# Reading side-chain swaps in a minibinder for 1,4-alpha-glucan branching enzyme

The target is 1,4-alpha-glucan branching enzyme, or possibly one domain of it.

Target sequence: MSQGETTTDHEAIRRWAEERGGCPATVKGTESGGEHAGILRLDFEPKDEGLETIGWDEFFDKFEESNLAFLHQDRTADGKVSRFHKFVSRAQ

Starting minibinder, 84 residues: MKDFLLKLLKEDPERAMKILAAILRKMGKNAYFAVQPAGNAGLAWYDPKKKLISSIGFNHKDPDERKMLIDHFFGDNKEDLKKL

Predicted structure:
């Protein structure tokens, strides 16, 4: 049974996303709350009007600034390509 | 609660995500969610005291991805919601 993998490798994350048609994005409106950084998302087809596309450089700058790791599932239980992923805090 | 939320996530994903966000808010997190009819869904939360951001993205139309979301929160007690 496939378990998700966790990585902080930027190229691995970019490849995972781009292989699935995803692009780097932030949730519109989440940057308005004082100390809150914009919430990172990956935006998949069809595009979500609530997300704002950003560049990978900006995405990974926020990723490192927020001390995140990326957990991802590559395939679902029946072998289909999965879009399941999680951004989590790195272990201290 | 696992079976209830899994069923609700299939039938009314917005309500299911709202419930998860409310649970996180009761734990002291700032929580956000979004659900698109076409399948993209996300849940994010921020702990203002630890300045930690976490989020999950998934396809709510895929039964395995729905199960992955629910199992991540409730399936295996190795990771308690309180540890998020």
């Amino acid at each position: 049974m496939s378990q998700g993998e966790t990585t902080t490798d930027h190229e691995a994350i970019r490849r995972w996303a781009e292989e699935r048609g995803g692009c780097p994005a932030t949730v519109k409106g989440t940057e308005s709350g004082g100390e809150h950084a914009g919430i990172l998302r990956l935006d998949f087809e069809p595009k979500d009007e609530g997300l704002e596309t950003i560049g990978w450089d900006e995405f990974f700058d926020k990723f490192e600034e927020s001390n995140l790791a990326f957990l991802h599932q590559d395939r679902t239980a029946d072998g289909k390509v999965s879009r399941f992923h999680k951004f989590v805090s790195r272990a201290q | 609660m696992k079976d209830f939320l899994l069923k609700l996530l299939k039938e009314d994903p917005e309500r299911a995500m709202k419930i998860l966000a409310a649970i996180l808010r009761k734990m002291g997190k700032n929580a956000y969610f979004a659900v698109q009819p076409a399948g993209n869904a996300g849940l994010a939360w921020y702990d203002p005291k630890k300045k930690l951001i976490s989020s999950i993205g998934f396809n709510h139309k895929d039964p395995d991805e729905r199960k992955m979301l629910i199992d991540h929160f409730f399936g295996d007690n190795k990771e308690d919601l309180k540890k998020l």

The site centers on a target strand running from H85 to S89, the preceding loop that carries F84, and a neighboring stretch from I39 to D48. The binder pairs its third strand with that target strand, sets its third helix against the loop, and meets the neighboring stretch with its first two strands.

However plausible, all structures and binding effects here are computed, not measured. Each step makes one swap in the best design so far and is compared with that design.

## Step 1: E65D

Binder E65, in the third helix, rests against target S82, R83 and F84 and hydrogen-bonds to the backbone of the last two. Is binding stronger or weaker with E65D?

Prediction: Weaker. D65 makes only a hydrogen bond to target S82. Aspartate keeps the charge but is one carbon shorter, probably too short to reach the same backbone groups.

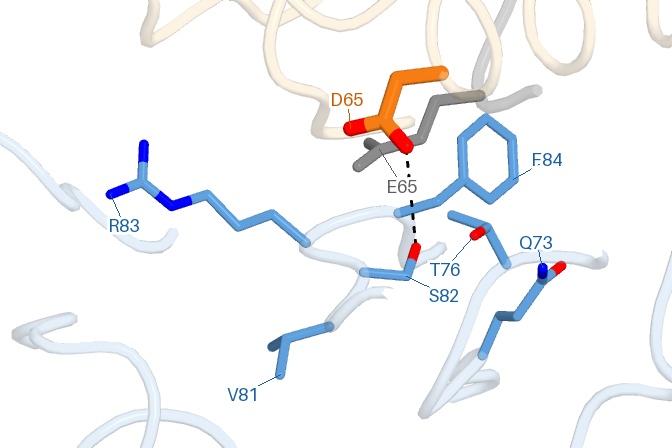
E65D near target S82, R83 and F84, with the old side chain gray, the new one orange and target residues blue. These views use one predicted model apiece and draw its polar contacts as dashes; the text counts only contacts that most of the models share.

## Step 2: S55T

Binder S55, in the third strand, pairs backbone to backbone with target F87. Would S55T be a setback?

Prediction: No, more like standing still. T55 keeps the pairing and adds packing against target F87. The backbone bond, which either residue can supply, may be what matters. Serine stays.

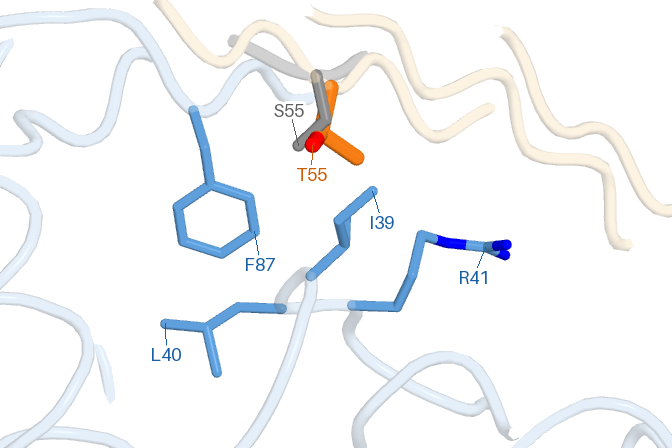
S55T beside target I39, L40, R41 and F87.

## Step 3: Y46S

Binder Y46, in the second strand, only grazes target H36. Is the Y46S variant likely to gain or lose affinity?

Prediction: Likely neither; affinity probably holds. S46 has no lasting contact with the target, suggesting that the ring contributes little in this design. The swap is not kept.

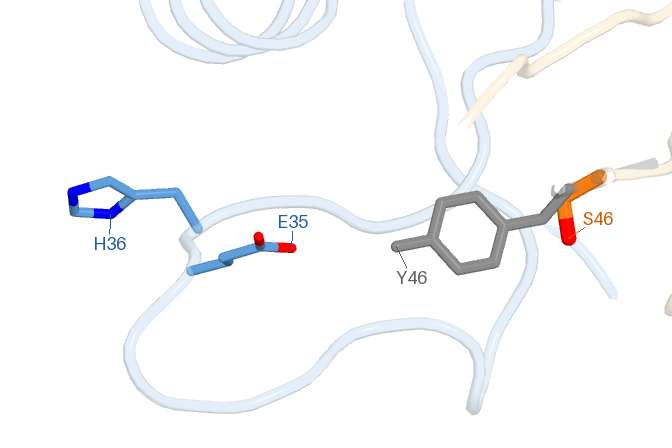
Y46S near target E35 and H36.

## Step 4: E65F

E65F puts an aromatic ring where the binder's glutamate bonds to the backbone of target R83 and F84. Which word fits the variant's binding, stronger or weaker?

Prediction: Weaker. F65 lies against target T76, S82 and F84 but cannot form those bonds. Binder D64 loses contacts with target T76 and A77, as does binder Y32 with target I39. A new salt bridge from binder D76 to target K86 apparently fails to compensate.

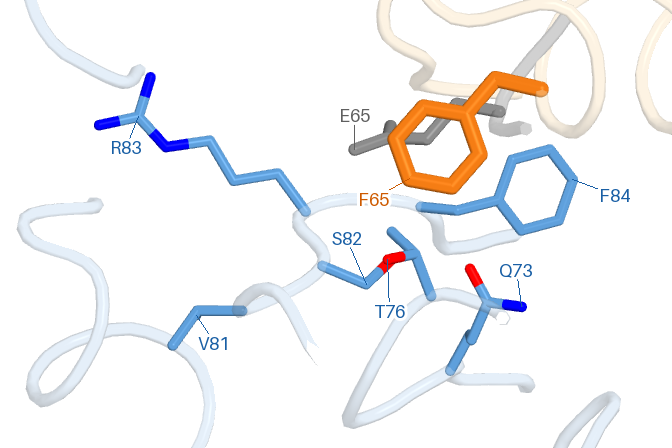
E65F among target T76, S82, R83 and F84.

## Step 5: E65Y

E65Y replaces the same glutamate, seated against target S82 to F84, with a ring bearing a hydroxyl. Would this set the binder back?

Prediction: Yes, binding worsens. Y65 packs much as phenylalanine does and hydrogen-bonds to target S82, but the bonds to the target's R83 and F84 backbone vanish, and binder D64 again loses contacts. A hydroxyl seems a poor substitute for a well-placed carboxylate.

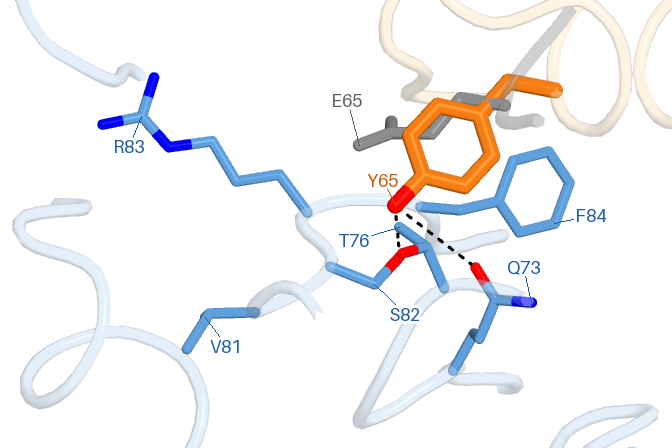
E65Y with target T76, S82, R83 and F84.

## Step 6: L69E

Binder L69, in the third helix, makes only slight contact with target F84. Should we expect L69E to gain or lose affinity?

Prediction: Likely to lose affinity. E69 packs against target F84 and forms a salt bridge with target K86, but the binder sits differently. The nonpolar leucine may help position its helix, a role that extra contacts would not replace.

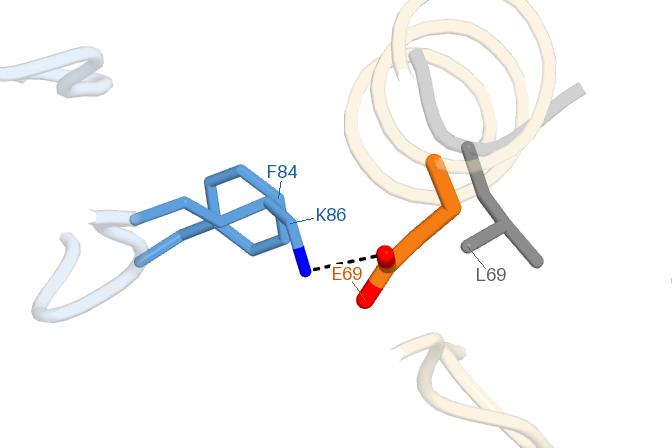
L69E near target F84 and K86, with the old binder laid onto the new pose.

## Step 7: E65M

E65M puts a flexible, uncharged side chain in place of the binder glutamate that holds the backbone of target R83 and F84. Does binding come out stronger or weaker?

Prediction: Much weaker. No reliable bound arrangement emerges, so new contacts cannot be assigned. Methionine has the reach but lacks the carboxylate, which suggests that length alone is insufficient.

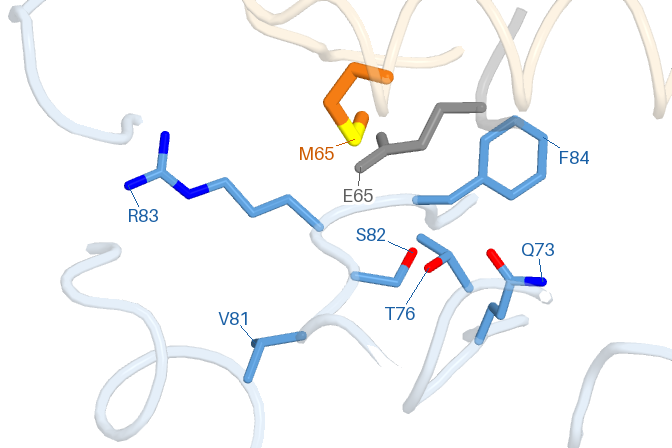
E65M beside target S82, R83 and F84.

## Step 8: D62G

Binder D62, in the loop before the third helix, just brushes target T76. Would D62G be a move backward?

Prediction: No, a large move forward, and the swap is kept. G62 has no persistent target contact, but binder S55 now packs against target F87, and binder H72 against target L71 and F84. Glycine allows backbone angles that other residues resist, so it may let the flanking strand and helix settle more snugly.

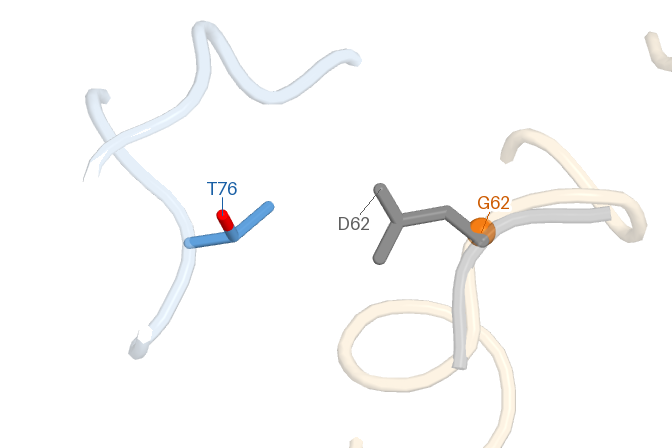
D62G near target T76.

## Step 9: S54V

Binder S54, in the third strand, lightly touches target F87. Is affinity likely to rise or fall with S54V?

Prediction: Likely to rise, so S54V joins D62G in the best design so far. V54 rests against target K86. Valine favors strands and can cover the hydrocarbon part of a lysine, and either property could help here.

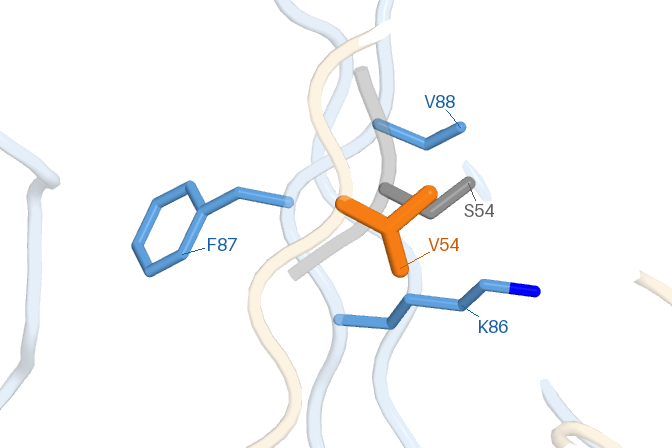
S54V alongside target K86, F87 and V88.

## Step 10: I56Y

Binder I56, also in the third strand, nestles against target F84 and K86. Is the I56Y variant a stronger or weaker binder?

Prediction: Far weaker. The variant cannot be placed on the target with confidence. Tyrosine's long, polar-tipped ring probably overfills a space that suits the compact isoleucine.

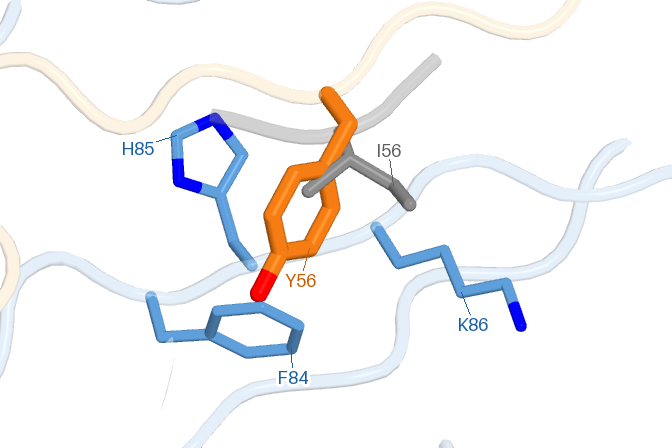
I56Y near target F84, H85 and K86, with the variant laid onto the earlier design's pose.

## Step 11: N40Y

In the best design so far, N40 of the binder's second strand hydrogen-bonds to target R83 and to the backbone of target F44 and E45. Would N40Y lose ground?

Prediction: Yes, binding worsens. Y40 leans on target F44 and bonds instead to target R41 and the L42 backbone. The small amide, able both to donate and to accept hydrogen bonds, appears better matched to this polar patch.

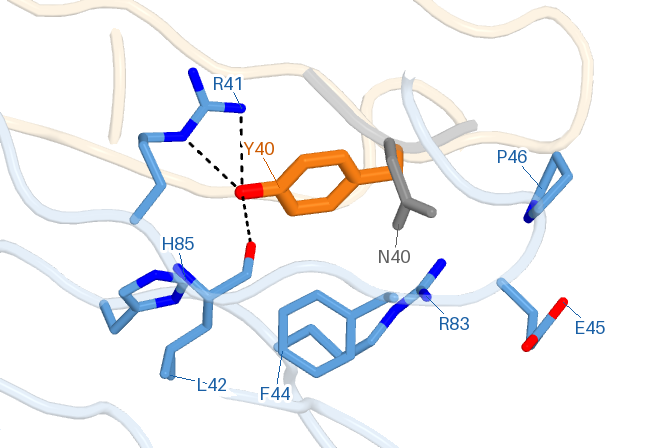
N40Y among target R41, L42, F44, E45 and R83.

## Step 12: L69Y

L69Y enlarges the binder leucine that skims target F84. Is a gain or a loss of affinity more likely?

Prediction: A large loss. The binder no longer adopts a dependable position on the target. The leucine's faint contact does not explain this; perhaps the larger ring disturbs packing around the third helix.

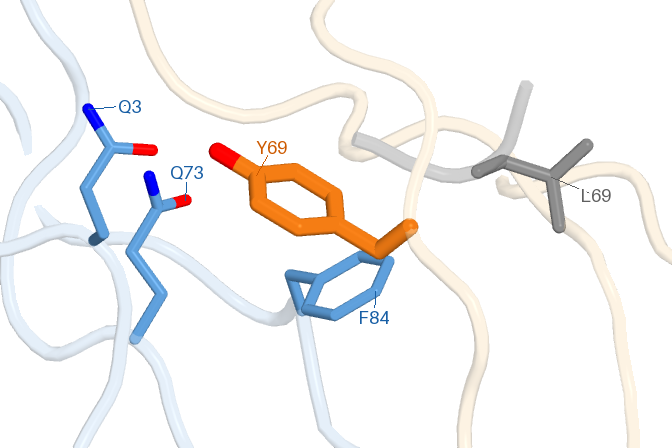
L69Y near target Q3, Q73 and F84, with the variant laid onto the earlier design's pose.

## Step 13: A41Q

Binder A41, in the second strand, sits just within reach of target R41. Does A41Q make binding stronger or weaker?

Prediction: Much weaker. Q41 still scarcely meets target R41, while binder Q36 loses a hydrogen bond to the backbone of target K47. These small changes do not account for so large an effect.

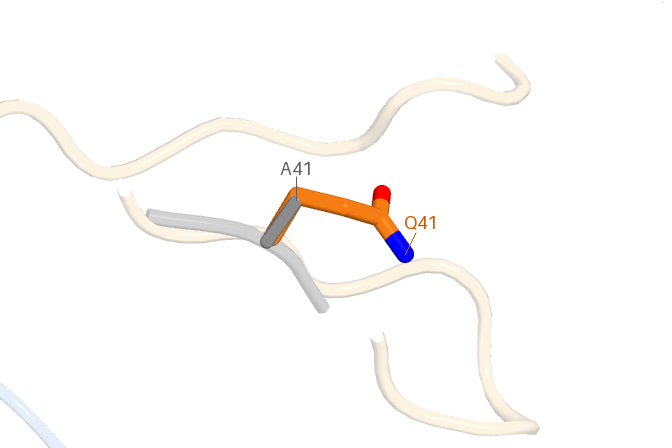
A41Q, with no target residue close enough to be drawn.

## Step 14: A34T

Binder A34, in the first strand, has only glancing contact with target R41 and D48. Would A34T take the binder backward?

Prediction: No, it moves forward, and the swap is kept. T34 hydrogen-bonds to target R41 and D48 and packs against target G50. Binder Q36, A41 and Y46 gain contacts, although binder Q36 and N40 give up some bonds to the target backbone. Threonine probably helps by bringing a hydroxyl to two charged residues while suiting the strand.

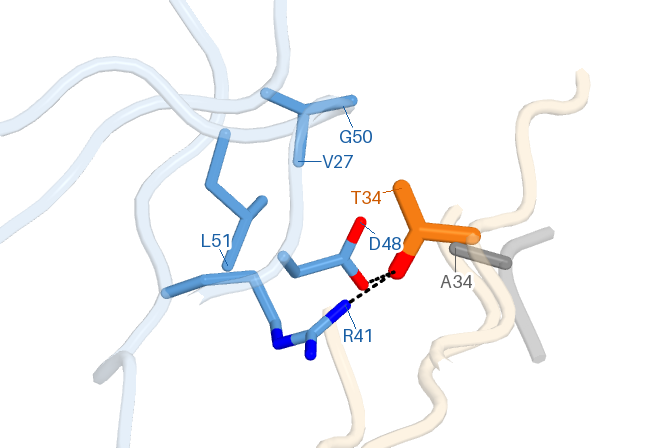
A34T beside target R41, D48 and G50.

## Step 15: L69G

L69G removes the side chain of binder L69, which lies at the fringe of target F84. Is this variant likely to gain or lose affinity?

Prediction: Likely to lose a great deal. No convincing complex is found. Glycine removes nonpolar bulk and tends to destabilize helices, which fits the idea that leucine supports the binder's own structure.

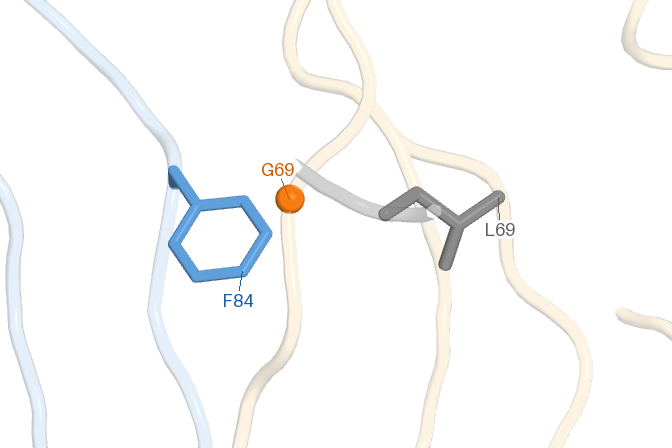
L69G near target F84, with the variant laid onto the earlier design's pose.

## Step 16: D76H

Binder D76, in the third helix, forms a salt bridge with target K86 in the best design so far. Is binding stronger or weaker with D76H?

Prediction: Neither; about equal. H76 hydrogen-bonds to the same lysine, so a polar partner may be enough without a negative charge. Aspartate stays.

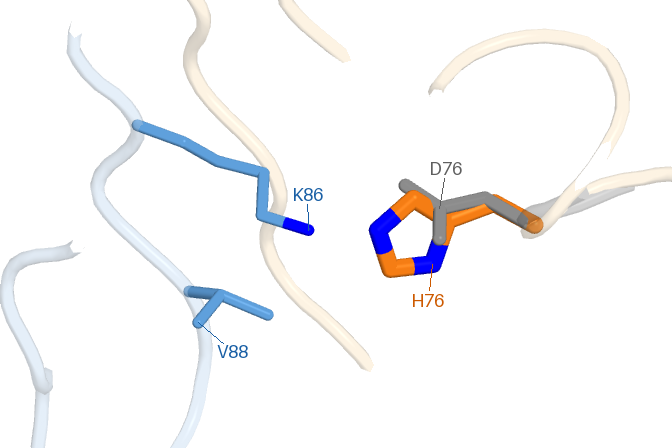
D76H near target K86 and V88.

## The design with A34T, S54V and D62G

The best design overall carries these three swaps and is predicted to bind far better than the start, with a confidently modelled interface.

Final sequence: MKDFLLKLLKEDPERAMKILAAILRKMGKNAYFTVQPAGNAGLAWYDPKKKLIVSIGFNHKGPDERKMLIDHFFGDNKEDLKKL

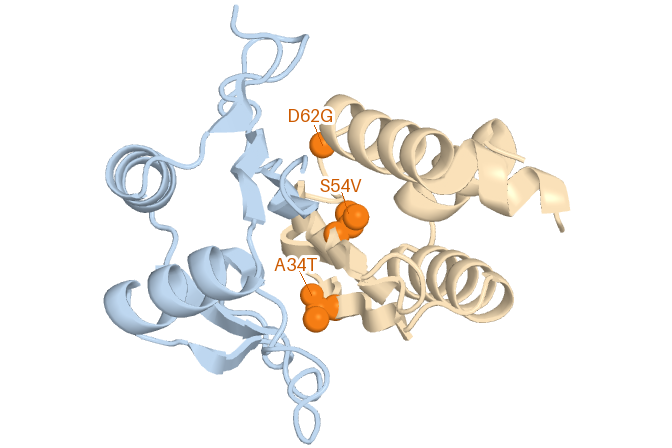
The final complex, with the target pale blue, the binder pale orange, and A34T, S54V and D62G marked by orange spheres.

## What this target wants from a binder

The predictions favor a strand that pairs with the target's backbone, through binder I53, S55 and G57 opposite target S89, F87 and H85. Compact, branched nonpolar side chains suit the positions between them, with binder V54 against target K86 and binder I56 against target F84 and K86. Tyrosine at binder position 56 is strongly disfavored.

On the third helix, they favor glutamate at 65, apparently for both its reach and its carboxylate, over shorter, aromatic or nonpolar replacements. Binder D64 holds target Q73, T76 and A77, while binder M68 and H72 cover target F84. Across the site, small polar side chains are preferred, with binder T34 linking target R41 and D48, and binder N40 bonding to target R83 and the backbone around F44.

Binder positions with little direct contact also matter. The predictions favor glycine at 62, alanine over glutamine at 41, and leucine over glutamate, tyrosine or glycine at 69, whereas positions 46, 55 and 76 tolerate the swaps tried. Above all, they argue against trading well-placed hydrogen bonds to the target's backbone for extra bulk.